The target is archease from a bacterium of the candidate phyla, possibly just one domain of the protein. The site takes in strand residues, a neighbouring loop and the edge of a helix. The binder is a nanobody of 115 residues, numbered sequentially rather than by an antibody scheme. Every structure and binding effect here comes from computation, not from measurement.

Target sequence: MEYRLLDDTGDLGIEVKGEDFSKLFENLGNSIYDIMLKREDVFISKIERDTLKEDSLEDLLIKFSNMIIYKLECKRFVGKIVKADFKKSKKFFVVDYKIFGERFVPSRHFIKNVFKAATYHNFEMVEDEKYKKVKIYFDL

Starting nanobody: QVQLQESGGGLVQPGGSLRLSCAASGSTSGIIFMGWYRQPPGKQREWVATITDDGMKVYADSVKGRFAISRDNAKNTVYLQMNDLKPEDTAVYYCNALRGDDVSWGQGTQVTVSS

The predicted pose of the binder on its target:
């Protein structure tokens, strides 16, 4: 299990872990898609890829989460598999991502949850000796 | 206008191996990725594996460690090596390819895993 739902009123929160930051971003992206839609019904006929950069890891994680929401709501893109490569420079945190998926097909795809945004509310990030962990909450 | 032809299906015992081939013809320049799907009896088509034009390989969890996708660019052919086959791998296997915005599908090849 790559994520855990958090018991909180009004908003939906998730806790995600990864053994490194690249895996953390991958698990975060896959978990968001798993919550938003029925991933079993998504085929791979399209790749969405880009690079995101921010001055803090918190901002990058929130931006990455909102990018996924944006792609569904504004670009009609549904993801099946998320891959990510995280890099840290002296000044910036960077994630290169690839999302394998397809254009939304109303007759085949089922949306389980409609997210408005990933928020900073109750955001937590913990680095442990063995893994990285993040808690992120979403407006519905 | 990419045409895809699968081959290599058949009957195999549990624990056996098969190698599927998918030959692409027609307008094959600019293929972004090729991959395999399967449709088990009475079930919906499900994704198996994808290989991109830059060689990245992605697998469904159910086949990781048992199946291997590869490509021969000279022949415009993608392969699926299937090892340690199980009865639940029984399905019609379909190849697909993305070129631009157009997805092409093959006609399928039957794989049956039965004792």

On the target, the site includes hydrophobic F43, I44, I47, I81 and F100, along with S45 and several lysines. Each design is made from the baseline, the best version so far, and compared with it. All mutations are in the binder.

Q: The binder's D101, in CDR3, has no steady contact with the target. With D101R, would the binder be expected to hold on more firmly?

A: No, less firmly. The model finds no reliable placement for this design, so contacts cannot explain the result. The lysine-rich site may be unwelcoming to added positive charge.

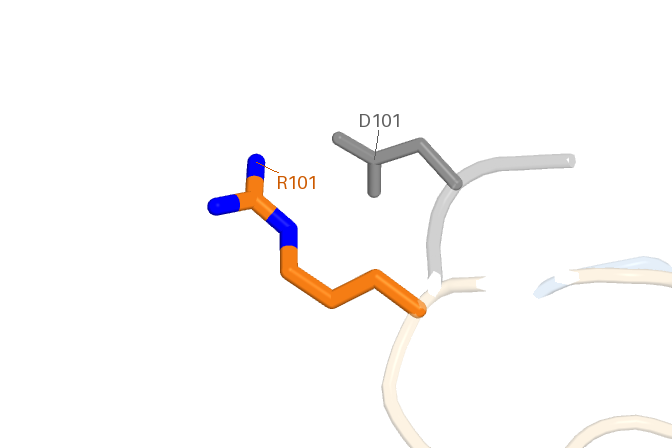
D101R, with no target residue near enough to draw; close-ups show old side chains in gray, new ones in orange and target residues in blue. The close-ups each come from a single predicted structure, whose polar contacts are dashed; some don't hold up in repeat predictions, and the text doesn't count them.

Q: V103, also in CDR3, only grazes the target's S45. What happens to predicted binding with V103I?

A: It is roughly unchanged. The longer isoleucine rests against S45, but a little more contact with a small polar residue probably offers little. The baseline keeps its valine.

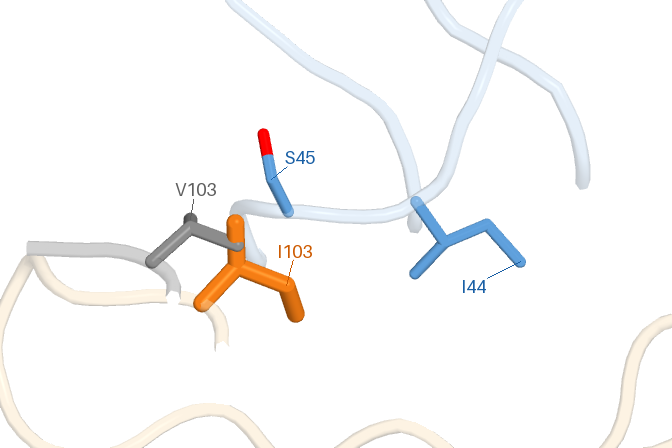
V103I beside the target's I44 and S45.

Q: T52 in CDR2 lies against the target's F100, and L98 in CDR3 brushes its S45 and K46. Is T52A/L98M an upgrade?

A: No, more of a predicted sidegrade. A52 still meets F100, and M98 settles on S45. The binder's T50 also reaches F100, and its D53 forms a salt bridge with the target's R49. These additions bring no net gain, and neither mutation is kept.

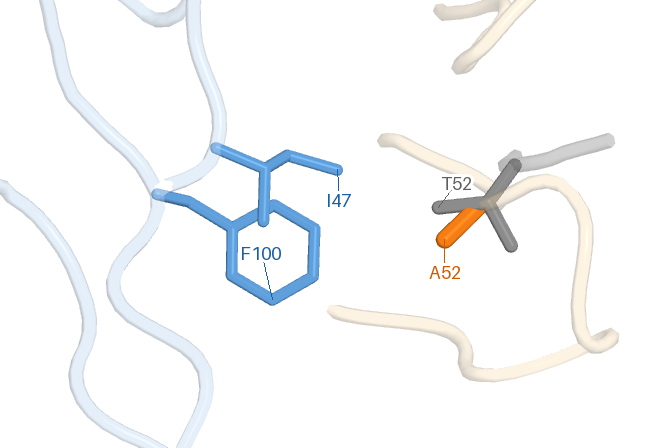
T52A, with the target's I47 and F100.

Q: M56 in CDR2 spans the target's K83, K98 and F100. Would M56W give a firmer modelled hold?

A: No, about as firm as before. Of the three, tryptophan keeps only K83, while the binder's N96 gains a hydrogen bond to the backbone of the target's I44. Gains and losses may cancel, and methionine stays.

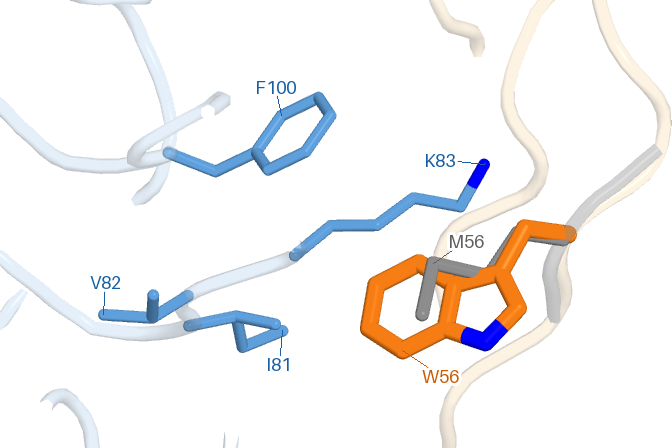
M56W near the target's I81, V82, K83 and F100, with the old binder laid onto the new pose.

Q: T50 in CDR2 just reaches the target's I44, while L98 skims S45 and K46. What happens to predicted binding if we go with T50S/L98V?

A: It improves greatly, and this becomes the baseline. S50 remains marginal against I44, but V98 packs against S45, and the binder's framework residues R45 and W105 now meet the target's F43. The binder gives up contacts from T52 to F100, D54 to K98 (a salt bridge) and V58 to I81. Smaller side chains may let the framework settle closer to F43, though this design cannot separate the two mutations.

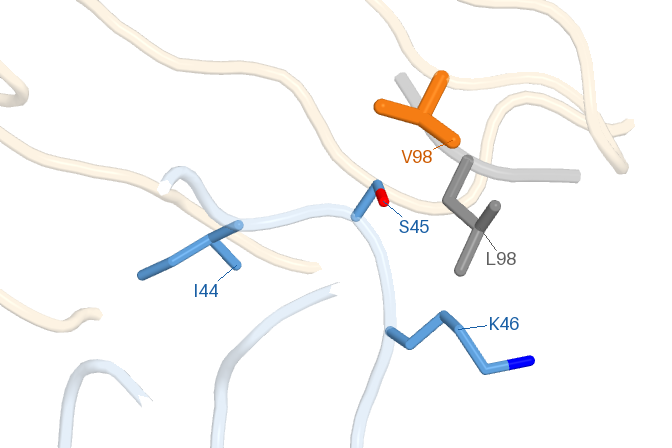
L98V beside the target's I44, S45 and K46.

Q: In this baseline, F33 in CDR1 covers the target's I44, S45, K46, I47 and F100. Is F33L an upgrade?

A: Yes, a predicted upgrade, and it is carried forward. Leucine keeps I44, S45 and I47, and the binder's T52 returns to F100. A smaller hydrophobic side chain probably fits by the two isoleucines more comfortably than a rigid ring, even though it touches fewer residues.

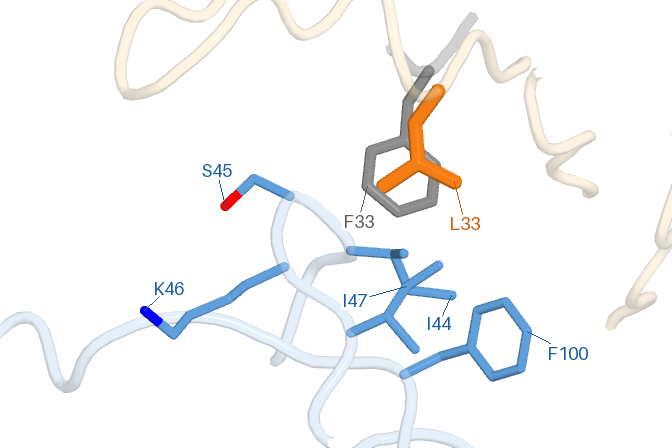
F33L among the target's I44, S45, K46, I47 and F100.

Q: The binder's S50 makes only glancing contact with the target's I44. Would S50T, restoring the original residue, be expected to tighten the hold?

A: Yes, the modelled hold is firmer, and T50 joins L33 and V98 in the baseline. Threonine now sits against I44, plausibly through its extra methyl group. This suggests that L98V drove the earlier paired gain, although position 33 has changed since then.

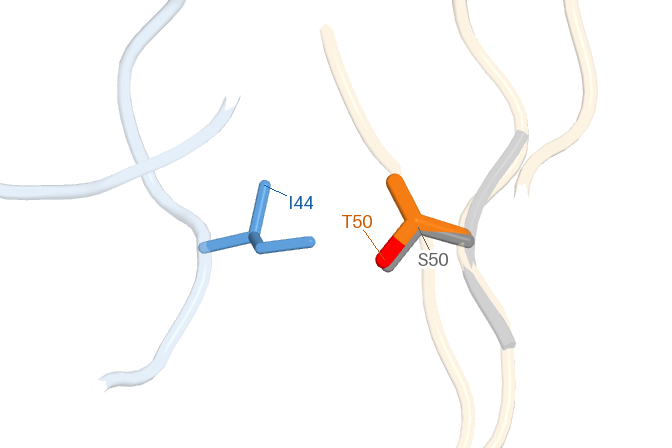
S50T next to the target's I44.

Q: L33 rests on the target's I44, S45 and I47, and N96 in CDR3 lightly touches I44. What does L33H/N96D do to computed binding?

A: It gets much weaker. Both new residues keep the same partners, so the contacts alone do not explain the drop. A polar ring and a negative charge beside hydrophobic I44 may be costly to shield from water, but neither can be blamed individually.

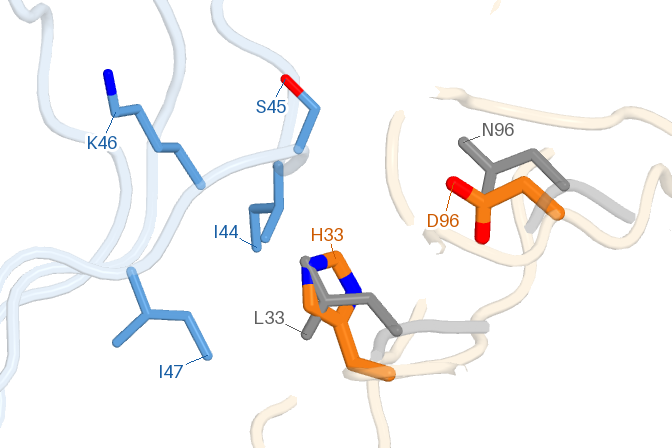
L33H/N96D, with the target's I44, S45, K46 and I47.

Q: The binder's L33 and T50 both lean on the target's I44, with L33 also covering S45 and I47. Is L33T/T50H an upgrade?

A: No, a large predicted downgrade. The binder shifts, with T33 touching I44 and hydrogen-bonding to its backbone, and H50 meeting F43 and I44. The binder's W47 loses I44, T52 loses F100 and M56 loses K98. The new hydrogen bond apparently cannot repay the disrupted packing.

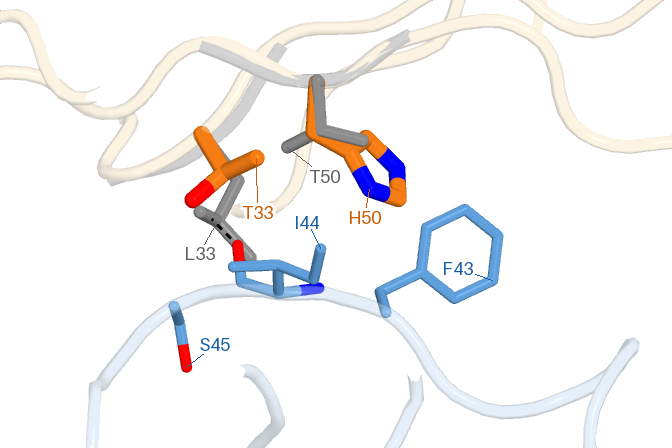
L33T/T50H by the target's F43, I44 and S45, with the old binder laid onto the new pose.

Q: T50 has one partner on the target, I44. With T50N, would the binder be predicted to grip more firmly?

A: No, less firmly. Asparagine still contacts I44, but it offers a polar amide where threonine has a methyl group, probably a poorer match for a hydrocarbon side chain. T50 stays.

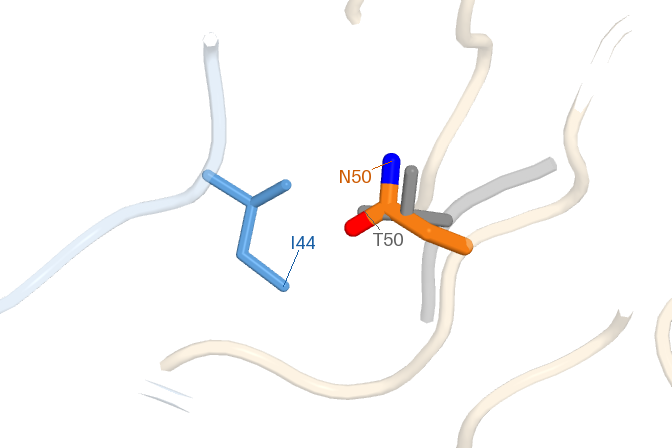
T50N beside the target's I44.

Q: L33 contacts the target's I44, S45 and I47, while the binder's V103 hardly reaches S45. What happens to modelled binding with L33M/V103Y?

A: Nothing really; it is about the same. M33 adds K46 to leucine's partners. Y103 lies against the target's F43, I44 and S45, and hydrogen-bonds to S45, E102 and the I44 backbone. The binder's D101 also forms a salt bridge with the target's R103. These polar bonds may merely replace bonds to water, and the baseline stands.

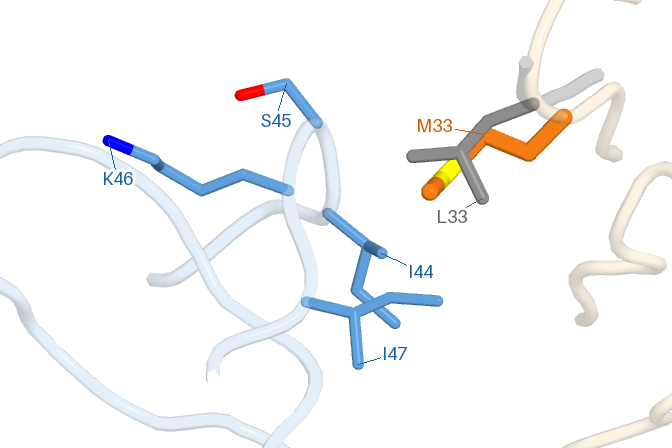
L33M, with the target's I44, S45, K46 and I47.

Q: L33 supplies a nonpolar surface to the target's I44, S45 and I47. Is L33Q an upgrade?

A: No, a steep downgrade in the prediction. Glutamine keeps only I44, hydrogen-bonding to its backbone, and the binder moves. The binder's Y37 loses its own bond to that backbone, its R45 leaves F43, and T52 leaves F100. New contacts from I32 to S45 and V58 to I44, plus a salt bridge from D61 to the target's K23, do not compensate. This single mutation suggests that position 33 needs to be hydrophobic.

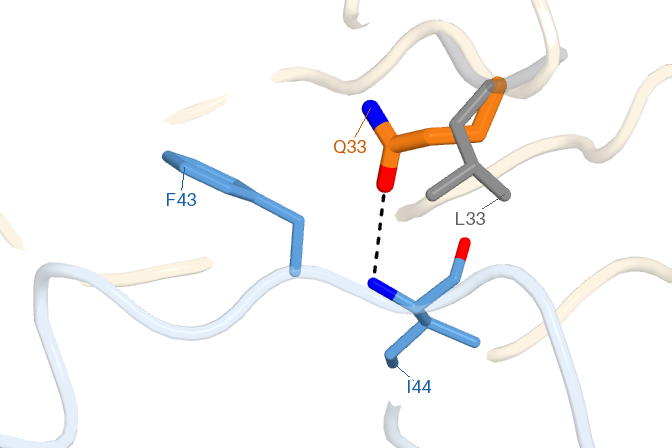
L33Q near the target's F43 and I44, with the old binder laid onto the new pose.

Q: V58 in CDR2 now sits against the target's I81 and F100. Would V58A make the computed hold firmer?

A: No, far less firm. Alanine scarcely reaches I81 and misses F100, the binder shifts, and L33 loses the target's S45. Valine's two methyl groups probably fill a hydrophobic space that helps seat the whole binder.

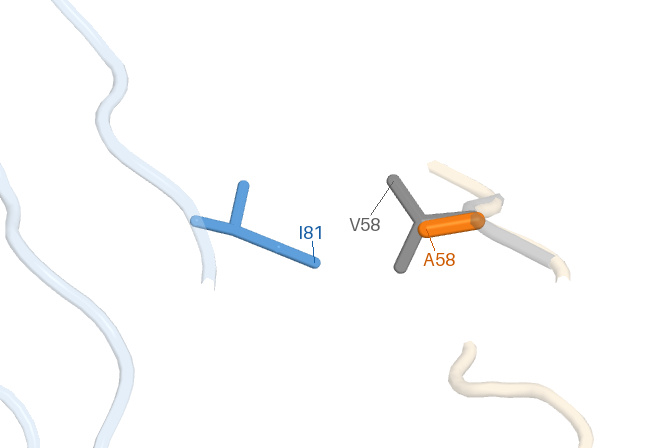
V58A near the target's I81, with the old binder laid onto the new pose.

Q: The baseline still has L33 on the target's I44, S45 and I47. What happens to predicted binding with L33M alone?

A: It is essentially unchanged. Methionine keeps all three partners and again adds K46. Being hydrophobic and similar in size, it seems to do leucine's job equally well, and L33 is retained.

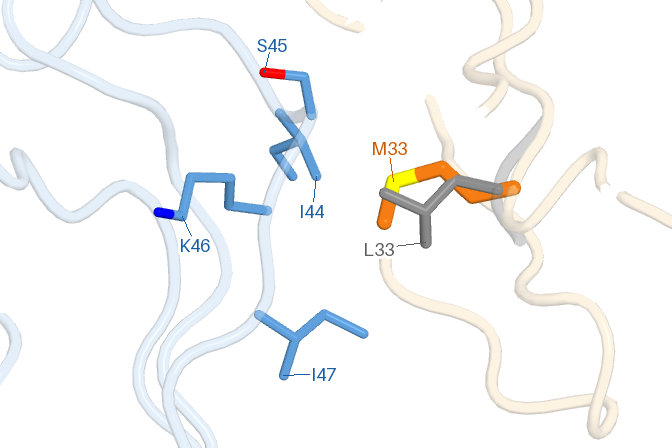
L33M among the target's I44, S45, K46 and I47.

Q: The binder's T50 is tucked against the target's I44. Is T50M an upgrade?

A: No, a major predicted downgrade. M50 reaches both I44 and F100, and the binder gains contacts from I32 to I47 and L33 to F100, plus the D54 salt bridge to K98. However, L33 loses S45, M56 loses K98 and V58 loses F100. The long side chain may crowd its neighbours, so being hydrophobic is apparently not enough here.

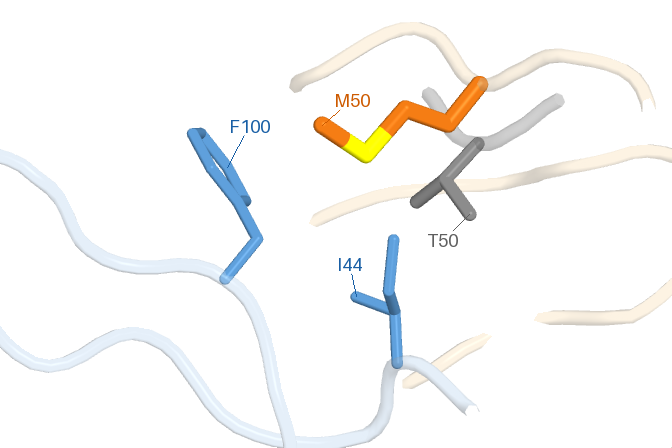
T50M with the target's I44 and F100.

Q: V58 bridges the target's I81 and F100. With V58I, would the binder be expected to hold on more firmly?

A: No, about as firmly as before. Isoleucine keeps both partners, while the binder's M56 trades the target's K98 for K83. There seems to be room for another carbon but no reward for it, so valine remains.

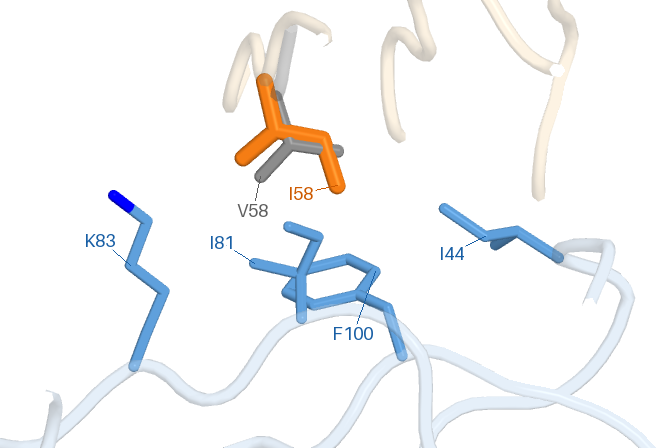
V58I with the target's I44, I81, K83 and F100.

Q: L33 lies along the target's I44, S45 and I47, and the binder's V98 also meets S45. What happens to computed binding if we go with L33P/V98L?

A: It gets much weaker. P33 keeps only S45, L98 touches F43 and S45, and the binder repositions. It loses the Y37 hydrogen bond and the contacts from R45 to F43 and T52 to F100. M56 gains I47 and D61 pairs with the target's K83, but the binder's K64 comes close to that same positive charge. Proline may distort the backbone and leucine may crowd the interface; their effects cannot be separated.

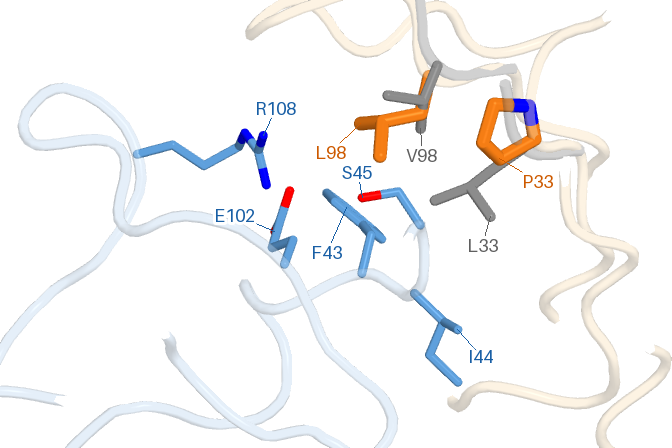
L33P/V98L near the target's F43, I44, S45, E102 and R108, with the old binder laid onto the new pose.

The best design overall is the starting nanobody with F33L/L98V. It is predicted to bind far better than the start, with a confidently modelled interface.

Final sequence: QVQLQESGGGLVQPGGSLRLSCAASGSTSGIILMGWYRQPPGKQREWVATITDDGMKVYADSVKGRFAISRDNAKNTVYLQMNDLKPEDTAVYYCNAVRGDDVSWGQGTQVTVSS

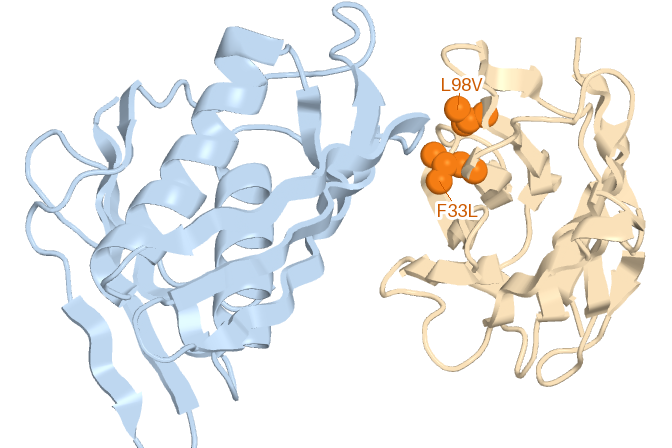
The final complex, with the target pale blue, the binder pale orange and the side chains that differ from the start as orange spheres.

For this target, the predictions favor closely fitted, mostly hydrophobic contacts on two patches. The first is the target's F43, I44, S45 and I47. The binder's Y37, R45 and W105 meet F43, and Y37 also hydrogen-bonds to the I44 backbone. Position 33 does best with leucine or methionine, and position 50 with compact threonine. Valine is the favored choice at 98, though it was never tested alone.

The second patch is the target's I81 and F100, with K80 and K98 alongside. The binder's W47 links I44 to K80 and I81, T52 and M56 cover F100, and position 58 needs the bulk of valine or isoleucine.

The predictions argue against glutamine or a return to phenylalanine at 33, serine, asparagine or methionine at 50, alanine at 58 and arginine at 101. Histidine, threonine and proline at 33 also fare poorly, but only appear alongside other mutations. Extra hydrogen bonds and salt bridges bring no dependable predicted gain, and are a poor trade when they disturb the packing on these two patches.